A phenylalanine, presenting its ring from a helix lined with valines, is the landmark of this site. It belongs to a bacterial STAS/SEC14 domain-containing protein, the target of our 76-residue minibinder.

Here is the target: MAGISFFEHKGKKILYEDYSESTPAQLPGLLAEAKKIITSRPKGSVLALVNISKTKYDRAAVAAMKDFVKDNTPYIKASAIIGMEGITEVVFKGVVAFTGRKNLVVFNDEEKAKDYLAALE

And here is the starting binder: MKLKFSAQNFHFIPLTMFIAIDYIEESGIKDEEERRKKIRELLRFVLKIMKEYFKKNGLSDEEFEELRDEFLEFFE

Structure prediction before any mutation:
């Protein structure tokens, strides 16, 4: 279920980062797998669909995510995030808007997220 | 009810900050003090949202201060 794999949608190669229902102990391994795949791609090339539905974190997992984000950012063309809810969605949307970043977007609908990623040029 | 949110809700907030800080640092803004100022403004913005949300959800001032202190430890 949880896993990191490419799939094709409307002629575009999209990396599915499925962290759904992951425990804090599982996250570092999944992040290392995702990082290896992402950093093997040309800079600015990766379209990522990121599923965080019911993902659980602790301090160590957050530290791993911090490093993961820093290392991967140069490779990401865009990320569409699904499975975010409640206060986290509110904070996330506000923070992204504050920075002016446009290549990191939250969706409540997986198909809309995939369509967004496939429409980018 | 100590808090109305899962561990995902709390720990994801500092992660959101790290995503934004990384973006600001890679943004092409050349003045280091300008980047630091933007990060401080972002921190104030996030703390305001957290306070409003958690107070509306029943946290006392003391409970929020404890949560805020735990959150700030991510940014030392």
């Amino acid at each position: 279920m949880a896993g990191i794999s490419f799939f094709e949608h409307k002629g575009k190669k999209i990396l599915y980062e499925d962290y759904s229902e992951s425990t804090p102990a599982q996250l570092p391994g999944l992040l290392a797998e995702a990082k290896k795949i992402i950093t093997s791609r040309p800079k600015g090339s990766v379209l990522a669909l990121v599923n965080i539905s019911k993902t659980k974190y602790d301090r160590a997992a957050v530290a791993a995510m911090k490093d993961f984000v820093k290392d991967n950012t140069p490779y990401i063309k865009a990320s569409a995030i699904i499975g975010m809810e409640g206060i986290t969605e509110v904070v996330f949307k506000g923070v992204v808007a504050f920075t002016g970043r446009k290549n990191l977007v939250v969706f409540n609908d997986e198909e809309k997220a995939k369509d967004y990623l496939a429409a980018l040029e | 009810m100590k808090l109305k949110f899962s561990a995902q809700n709390f720990h994801f907030i500092p992660l959101t900050m790290f995503i934004a800080i990384d973006y600001i640092e890679e943004s092409g803004i050349k003045d280091e003090e300008e980047r630091r100022k933007k990060i401080r403004e972002l921190l104030r913005f996030v703390l305001k949202i957290m306070k409003e949300y958690f107070k509306k959800n029943g946290l006392s001032d003391e409970e929020f201060e404890e949560l805020r202190d735990e959150f700030l430890e991510f940014f030392e």

Every structure and binding outcome here is computed, with no experiment behind it.

That landmark is the target's Phe98. The binder's second helix rests against it and the stretch running back to Ile87, while the first lies across a broad surface that includes the target's Tyr57, Val62 and Phe92. The third touches down near the target's Arg59. We build each mutant on the best binder so far, which we call the template.

We begin with Q8Y and L42F, whose predicted affinity trails the template's. In the first helix, Tyr8 gives up glutamine's faint contact with the target's loop around Thr55. In the second, Phe42 keeps leucine's hold on the target's Val95 and Phe98 and adds Thr99. But the binder's His11, Tyr23 and Val46 each lose a partner, so the larger side chains may disturb the fit elsewhere.

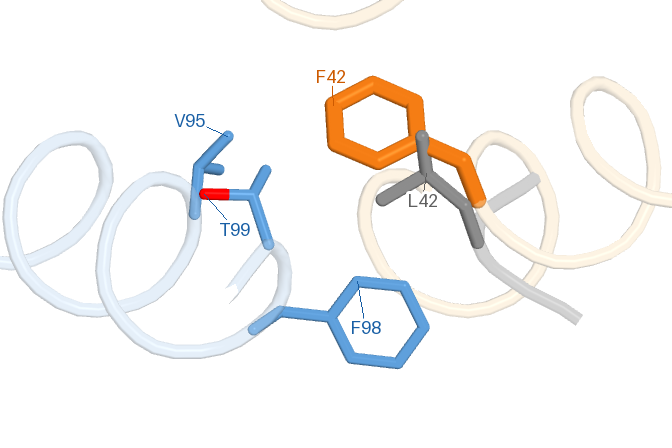
L42F beside Val95, Phe98 and Thr99, with the old side chain gray, the new one orange and the target's residues blue. Only one of the repeated predictions is pictured each time, with dashes for its possible hydrogen bonds; the text goes by what most predictions agree on, which may be fewer bonds.

Under Q8N and T16I, predicted affinity moves upward. Asn8 settles against the target's Lys56. Thr16, in the first helix, already touches the target's Phe92 and Val95, and isoleucine adds Thr88 and Val91, although the binder's Phe12 leaves Phe92. Trading a hydroxyl for hydrocarbon plausibly suits this greasy patch, but either mutation could be responsible. Both enter the template.

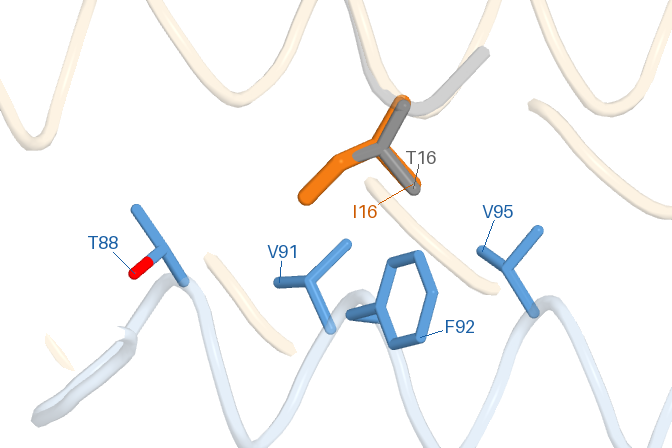
T16I with the target's Thr88, Val91, Phe92 and Val95.

For the I16W and Y53I mutant, modelled affinity declines sharply. Trp16 trades the target's Thr88 for Ile52 and Met84, while Ile53, in the second helix, still meets Ile87. The binder's Phe12 loses Met84 and its Ile49 loses Val91, suggesting that the indole crowds its neighbors.

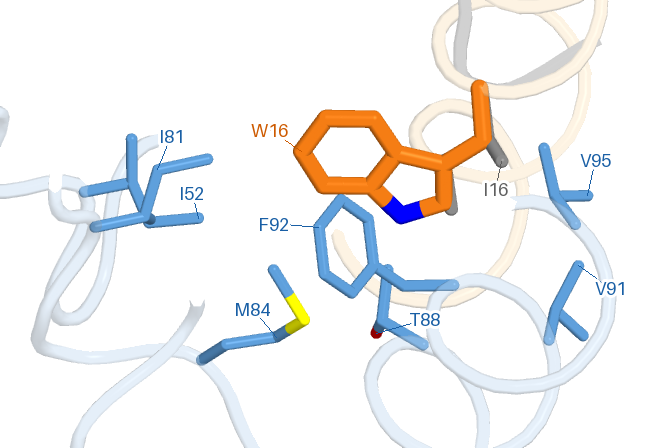
I16W among the target's Ile52, Met84, Val91, Phe92 and Val95.

With I19K and I24E, the predicted effect is strongly unfavorable. Both put charges on hydrophobic positions of the first helix. Lys19 keeps the target's Val69 and reaches Leu104, but Glu24 leaves Thr99 and only grazes Arg101. The binder shifts, gaining one foothold and losing others, perhaps because charges are costly to bury here.

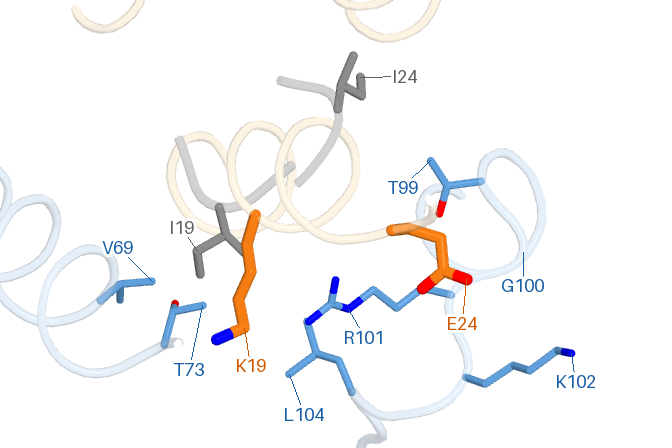
I19K and I24E near the target's Val69, Thr99, Arg101 and Leu104.

The K38R and Y53E mutant is expected to bind more strongly than the template. Like lysine, Arg38 lies against the target's Phe98, but it also hydrogen-bonds to that residue's backbone. Glu53 keeps the target's Ile87 and adds Val90, presumably through its methylene groups. These gains may outweigh the packing lost at the binder's Ile13, Ile16 and Val46. We carry both forward.

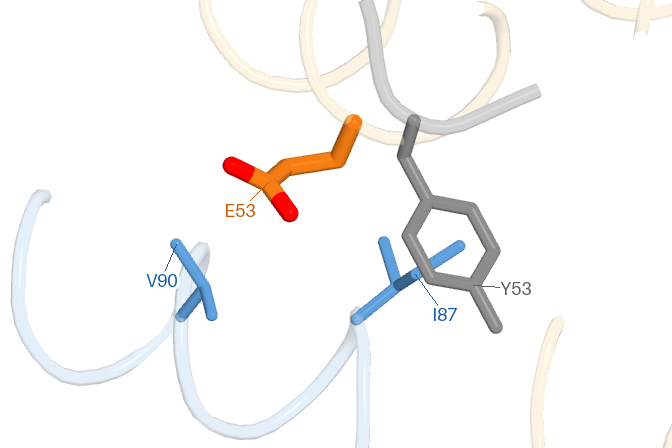
Y53E beside the target's Ile87 and Val90.

With F5I and F12L, association is favored over the template in the model. Position 5, in a loop, has no lasting target contact either way. Leu12, in the first helix, keeps the target's Tyr57, Met84 and Thr88 but lets go of Ile52, and the binder's Asn8 regains its touch on Lys56. The smaller side chain may seat more easily, though the contacts don't settle it. This becomes the template.

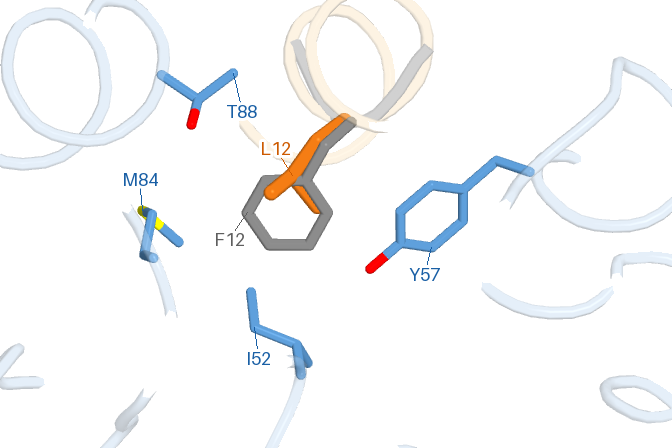
F12L with the target's Ile52, Tyr57, Met84 and Thr88.

The affinity predicted for Y23V and E73L falls far short of the template's. Val23, in the first helix, still meets the target's Thr99 and Arg101, and position 73, in the third, only brushes Arg59 before and after. The binder's Asp22 loses its hydrogen bond to the target's Thr73, and its Ile13 leaves Thr88. Those indirect losses may matter.

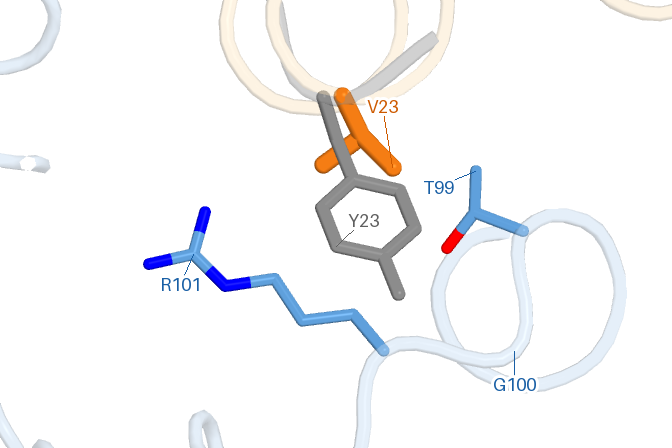
Y23V beside the target's Thr99, Gly100 and Arg101.

Under I16L and R38F, computed affinity drops steeply. Leu16 holds the target's Val91 and Phe92 but misses Val95. Phe38 still lies on the target's Phe98, yet has no side-chain donor for the backbone hydrogen bond. Either loss could be costly.

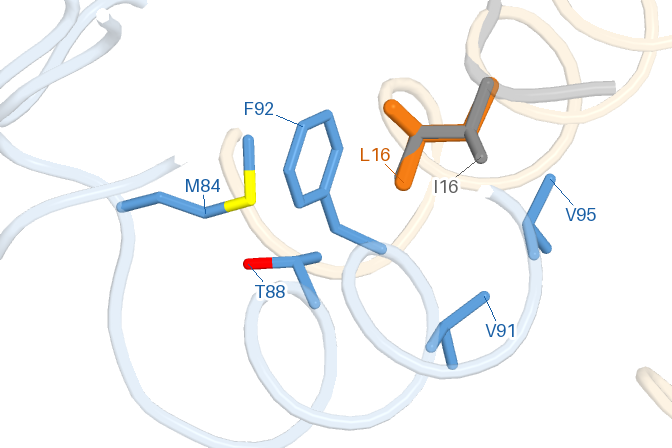
I16L near the target's Val91, Phe92 and Val95.

For R38L and F74M, predicted affinity also declines heavily. Leu38 touches the target's Phe98 without the hydrogen bond. In the third helix, Met74 keeps the target's Arg59 but loses Val62, which the broader ring reached. The binder's Asn8, His11 and Leu12 lose contacts too, as though that end has loosened.

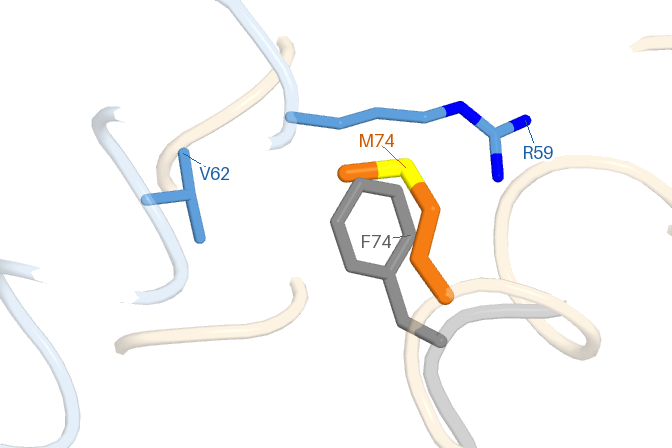
F74M with the target's Arg59 and Val62.

The computed effect of A20L and L42D is severely unfavorable, and the binder finds no reliable placement. In the template, Ala20 of the first helix sits just within reach of the target's Val95 and Thr99, while Leu42 covers Val95 and Phe98. Extra bulk may not fit the first spot, and a carboxylate probably suits the second poorly.

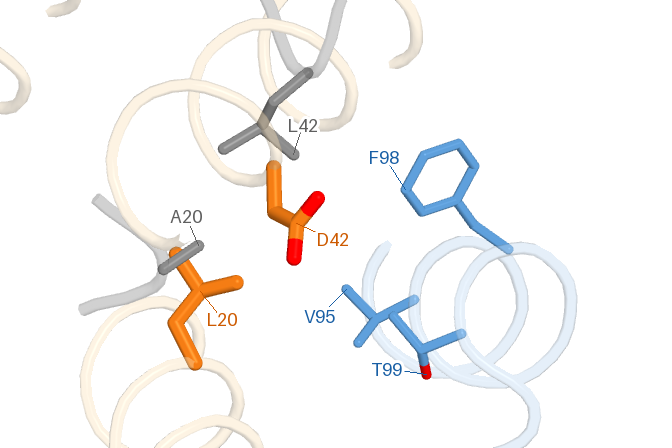
L42D and A20L near the target's Val95, Phe98 and Thr99.

The D22N and Y23F mutant is predicted to bind less strongly than the template. Asn22 keeps the hydrogen bond to the target's Thr73 but, being neutral, forfeits the salt bridge to Lys70. Phe23 retains the target's Thr99 and Arg101 and adds Leu104, and the binder's Leu12 picks up Ile52. The extra packing apparently cannot repay the lost charge or hydroxyl.

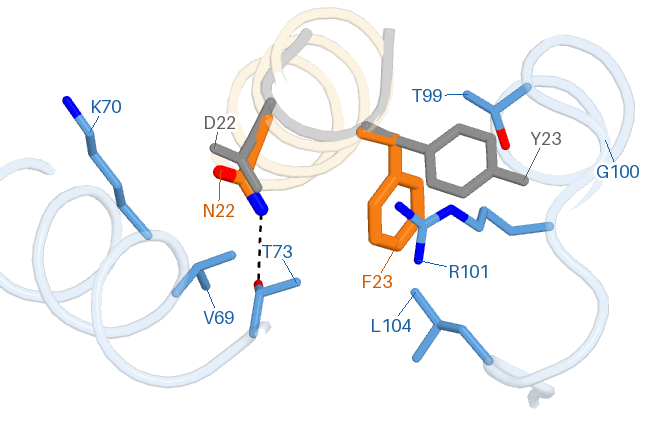
Y23F and D22N with the target's Lys70, Thr73, Thr99, Arg101 and Leu104.

With F18Q and E53Y, modelled association is heavily disfavored. Gln18, in the first helix, keeps the target's Lys66 but loses Val62. The restored Tyr53 adds Gly86 to the target's Ile87 and Val90. Other contacts rearrange, with gains for the binder's Ile13, Leu15 and Val46 and losses for His11 and Leu12. Removing the ring over Val62 may unsettle that region.

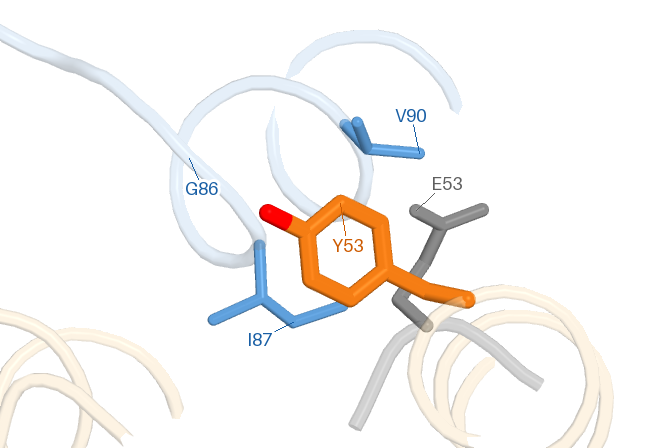
E53Y beside the target's Gly86, Ile87 and Val90.

The predicted affinity of E53R and F54Y lags far behind the template's, and the model cannot place the binder with confidence. Both second-helix positions normally rest on the target's Ile87. A reversed charge or an added hydroxyl might disrupt that seating, but we have no new contacts to judge by.

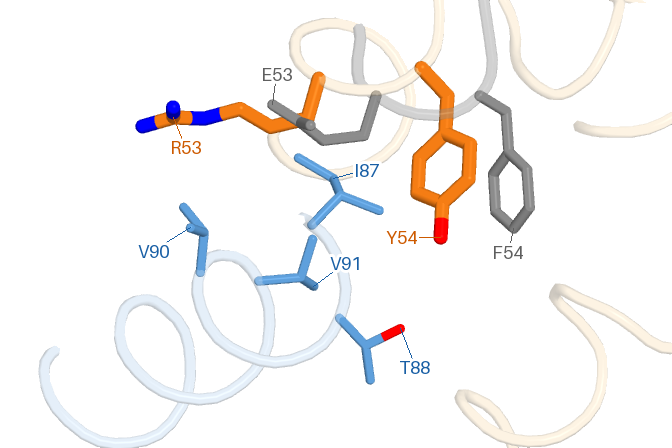
E53R and F54Y near the target's Ile87, Thr88, Val90 and Val91.

Under L42F and E53D, expected affinity plunges, again without a trustworthy pose. Aspartate keeps glutamate's charge but has less reach toward the target's Ile87 and Val90, and is poorer at forming helix. Phe42 brings bulk to the target's Val95 and Phe98. It has now appeared in two unfavorable mutants, though never alone.

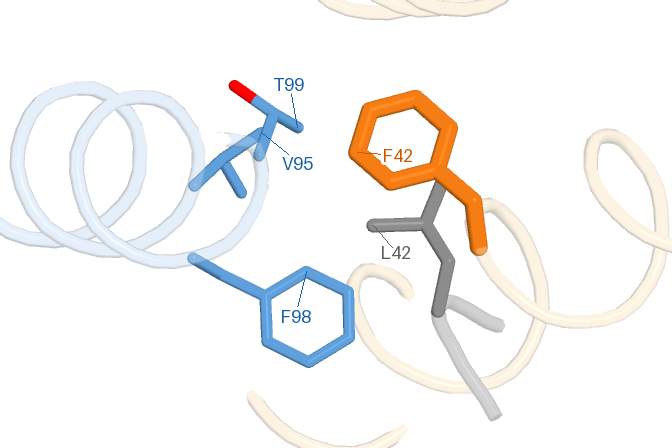
L42F with the target's Val95, Phe98 and Thr99.

For R38F and V46I, modelled affinity declines greatly. In the second helix, Ile46 turns valine's glancing contact with the target's Val91 and Val95 into real packing. But Phe38 again lacks the hydrogen bond to the target's Phe98, and the binder's Asn8, Leu12 and Phe18 each lose a partner. A local gain evidently need not help the whole interface.

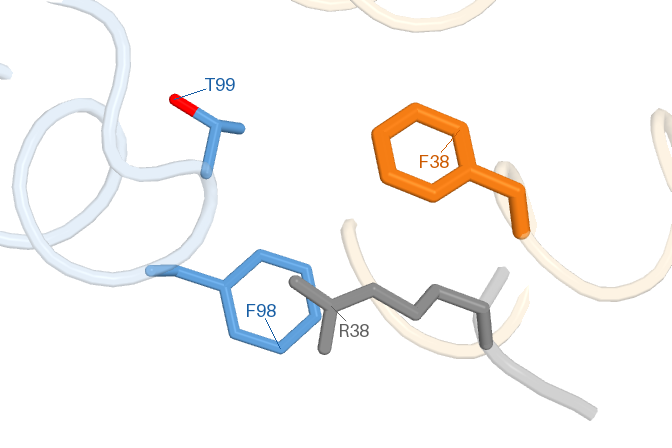
R38F beside the target's Phe98 and Thr99.

For I16V and V46E, the predicted effect is very unfavorable, and no dependable pose emerges. Valine shortens the side chain that covers the target's Val91, Phe92 and Val95, while Glu46 brings a charge toward the same valines. Together they probably weaken the hydrophobic center.

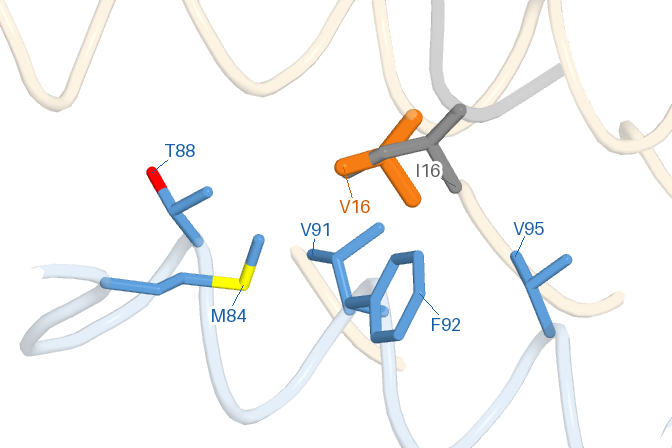
I16V near the target's Val91, Phe92 and Val95.

The I16Y and R38F mutant is expected to bind far less strongly than the template. Tyr16 keeps the target's Phe92 but swaps Val91 and Val95 for Met84 and Thr88. The binder's Leu12 loses Met84, echoing the crowding suspected with tryptophan, and its Phe74 leaves Val62. Phe38 once more lacks the hydrogen bond, so the blame may be shared.

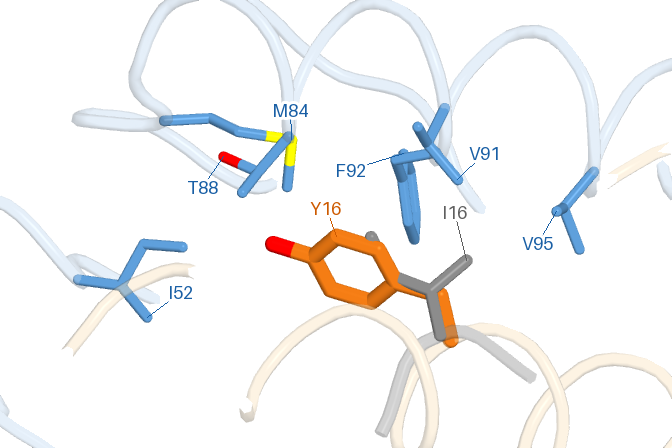
I16Y among the target's Met84, Thr88, Val91, Phe92 and Val95.

With F18L and Y23D, computed association is strongly disfavored. Leu18, like glutamine, keeps the target's Lys66 but misses Val62. Asp23 leaves the target's Thr99 and forms a salt bridge with Arg101, and the binder's Asp22 and Glu26 gain bridges to Lys66 and Lys70. However, Asp22 loses the target's Thr73, and Asn57 loses Ile87. Surface ion pairs seem a poor exchange for that packing and hydrogen bonding.

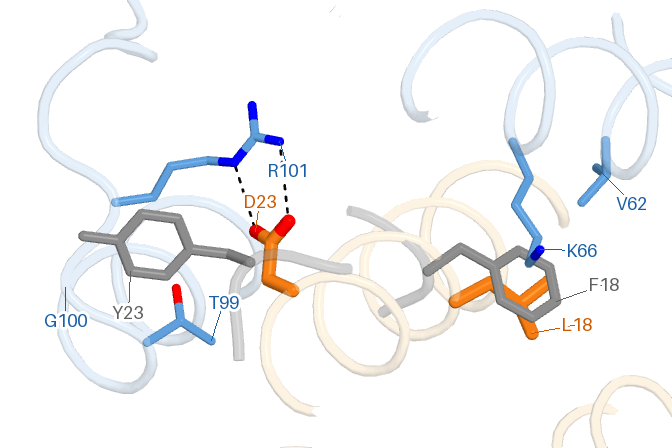
Y23D and F18L with the target's Val62, Lys66, Thr99 and Arg101.

Our best binder therefore carries F5I, Q8N, F12L, T16I, K38R and Y53E. It is predicted to bind far better than the starting design, with a confidently modelled interface.

Here is its sequence: MKLKISANNFHLIPLIMFIAIDYIEESGIKDEEERRKRIRELLRFVLKIMKEEFKKNGLSDEEFEELRDEFLEFFE

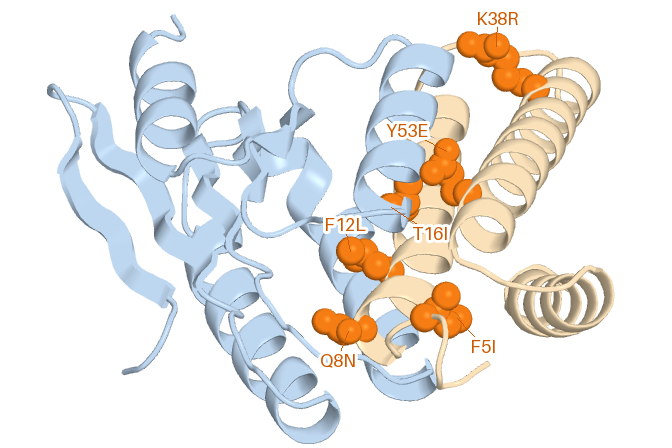
The final complex, with the target pale blue, the binder pale orange and the side chains that differ from the start as orange spheres.

So what does this target want? Our mutations come in pairs, so individual preferences are inferences. The predictions favor a hydrophobic center of moderate size: binder Ile16 on the target's Val91, Phe92 and Val95, Leu12 on Tyr57, Met84 and Thr88, Ile19 on Val69, and Leu42 on Val95 and Phe98. They favor rings at binder positions 18 and 74 to cover the target's Val62, and tyrosine at 23 against Thr99 and Arg101.

Around that center, they favor well-placed polar groups. The binder's Arg38 packs against the target's Phe98 and bonds to its backbone, Asn8 bonds to the backbone of Thr55, Asp22 engages Lys70 and Thr73, and Glu53 lies along Ile87 and Val90. The predictions argue against aromatic bulk at binder positions 16 and 42, charges at 19, 24, 42 or 46, and purely hydrophobic replacements for Arg38, even when a substitution adds contacts of its own.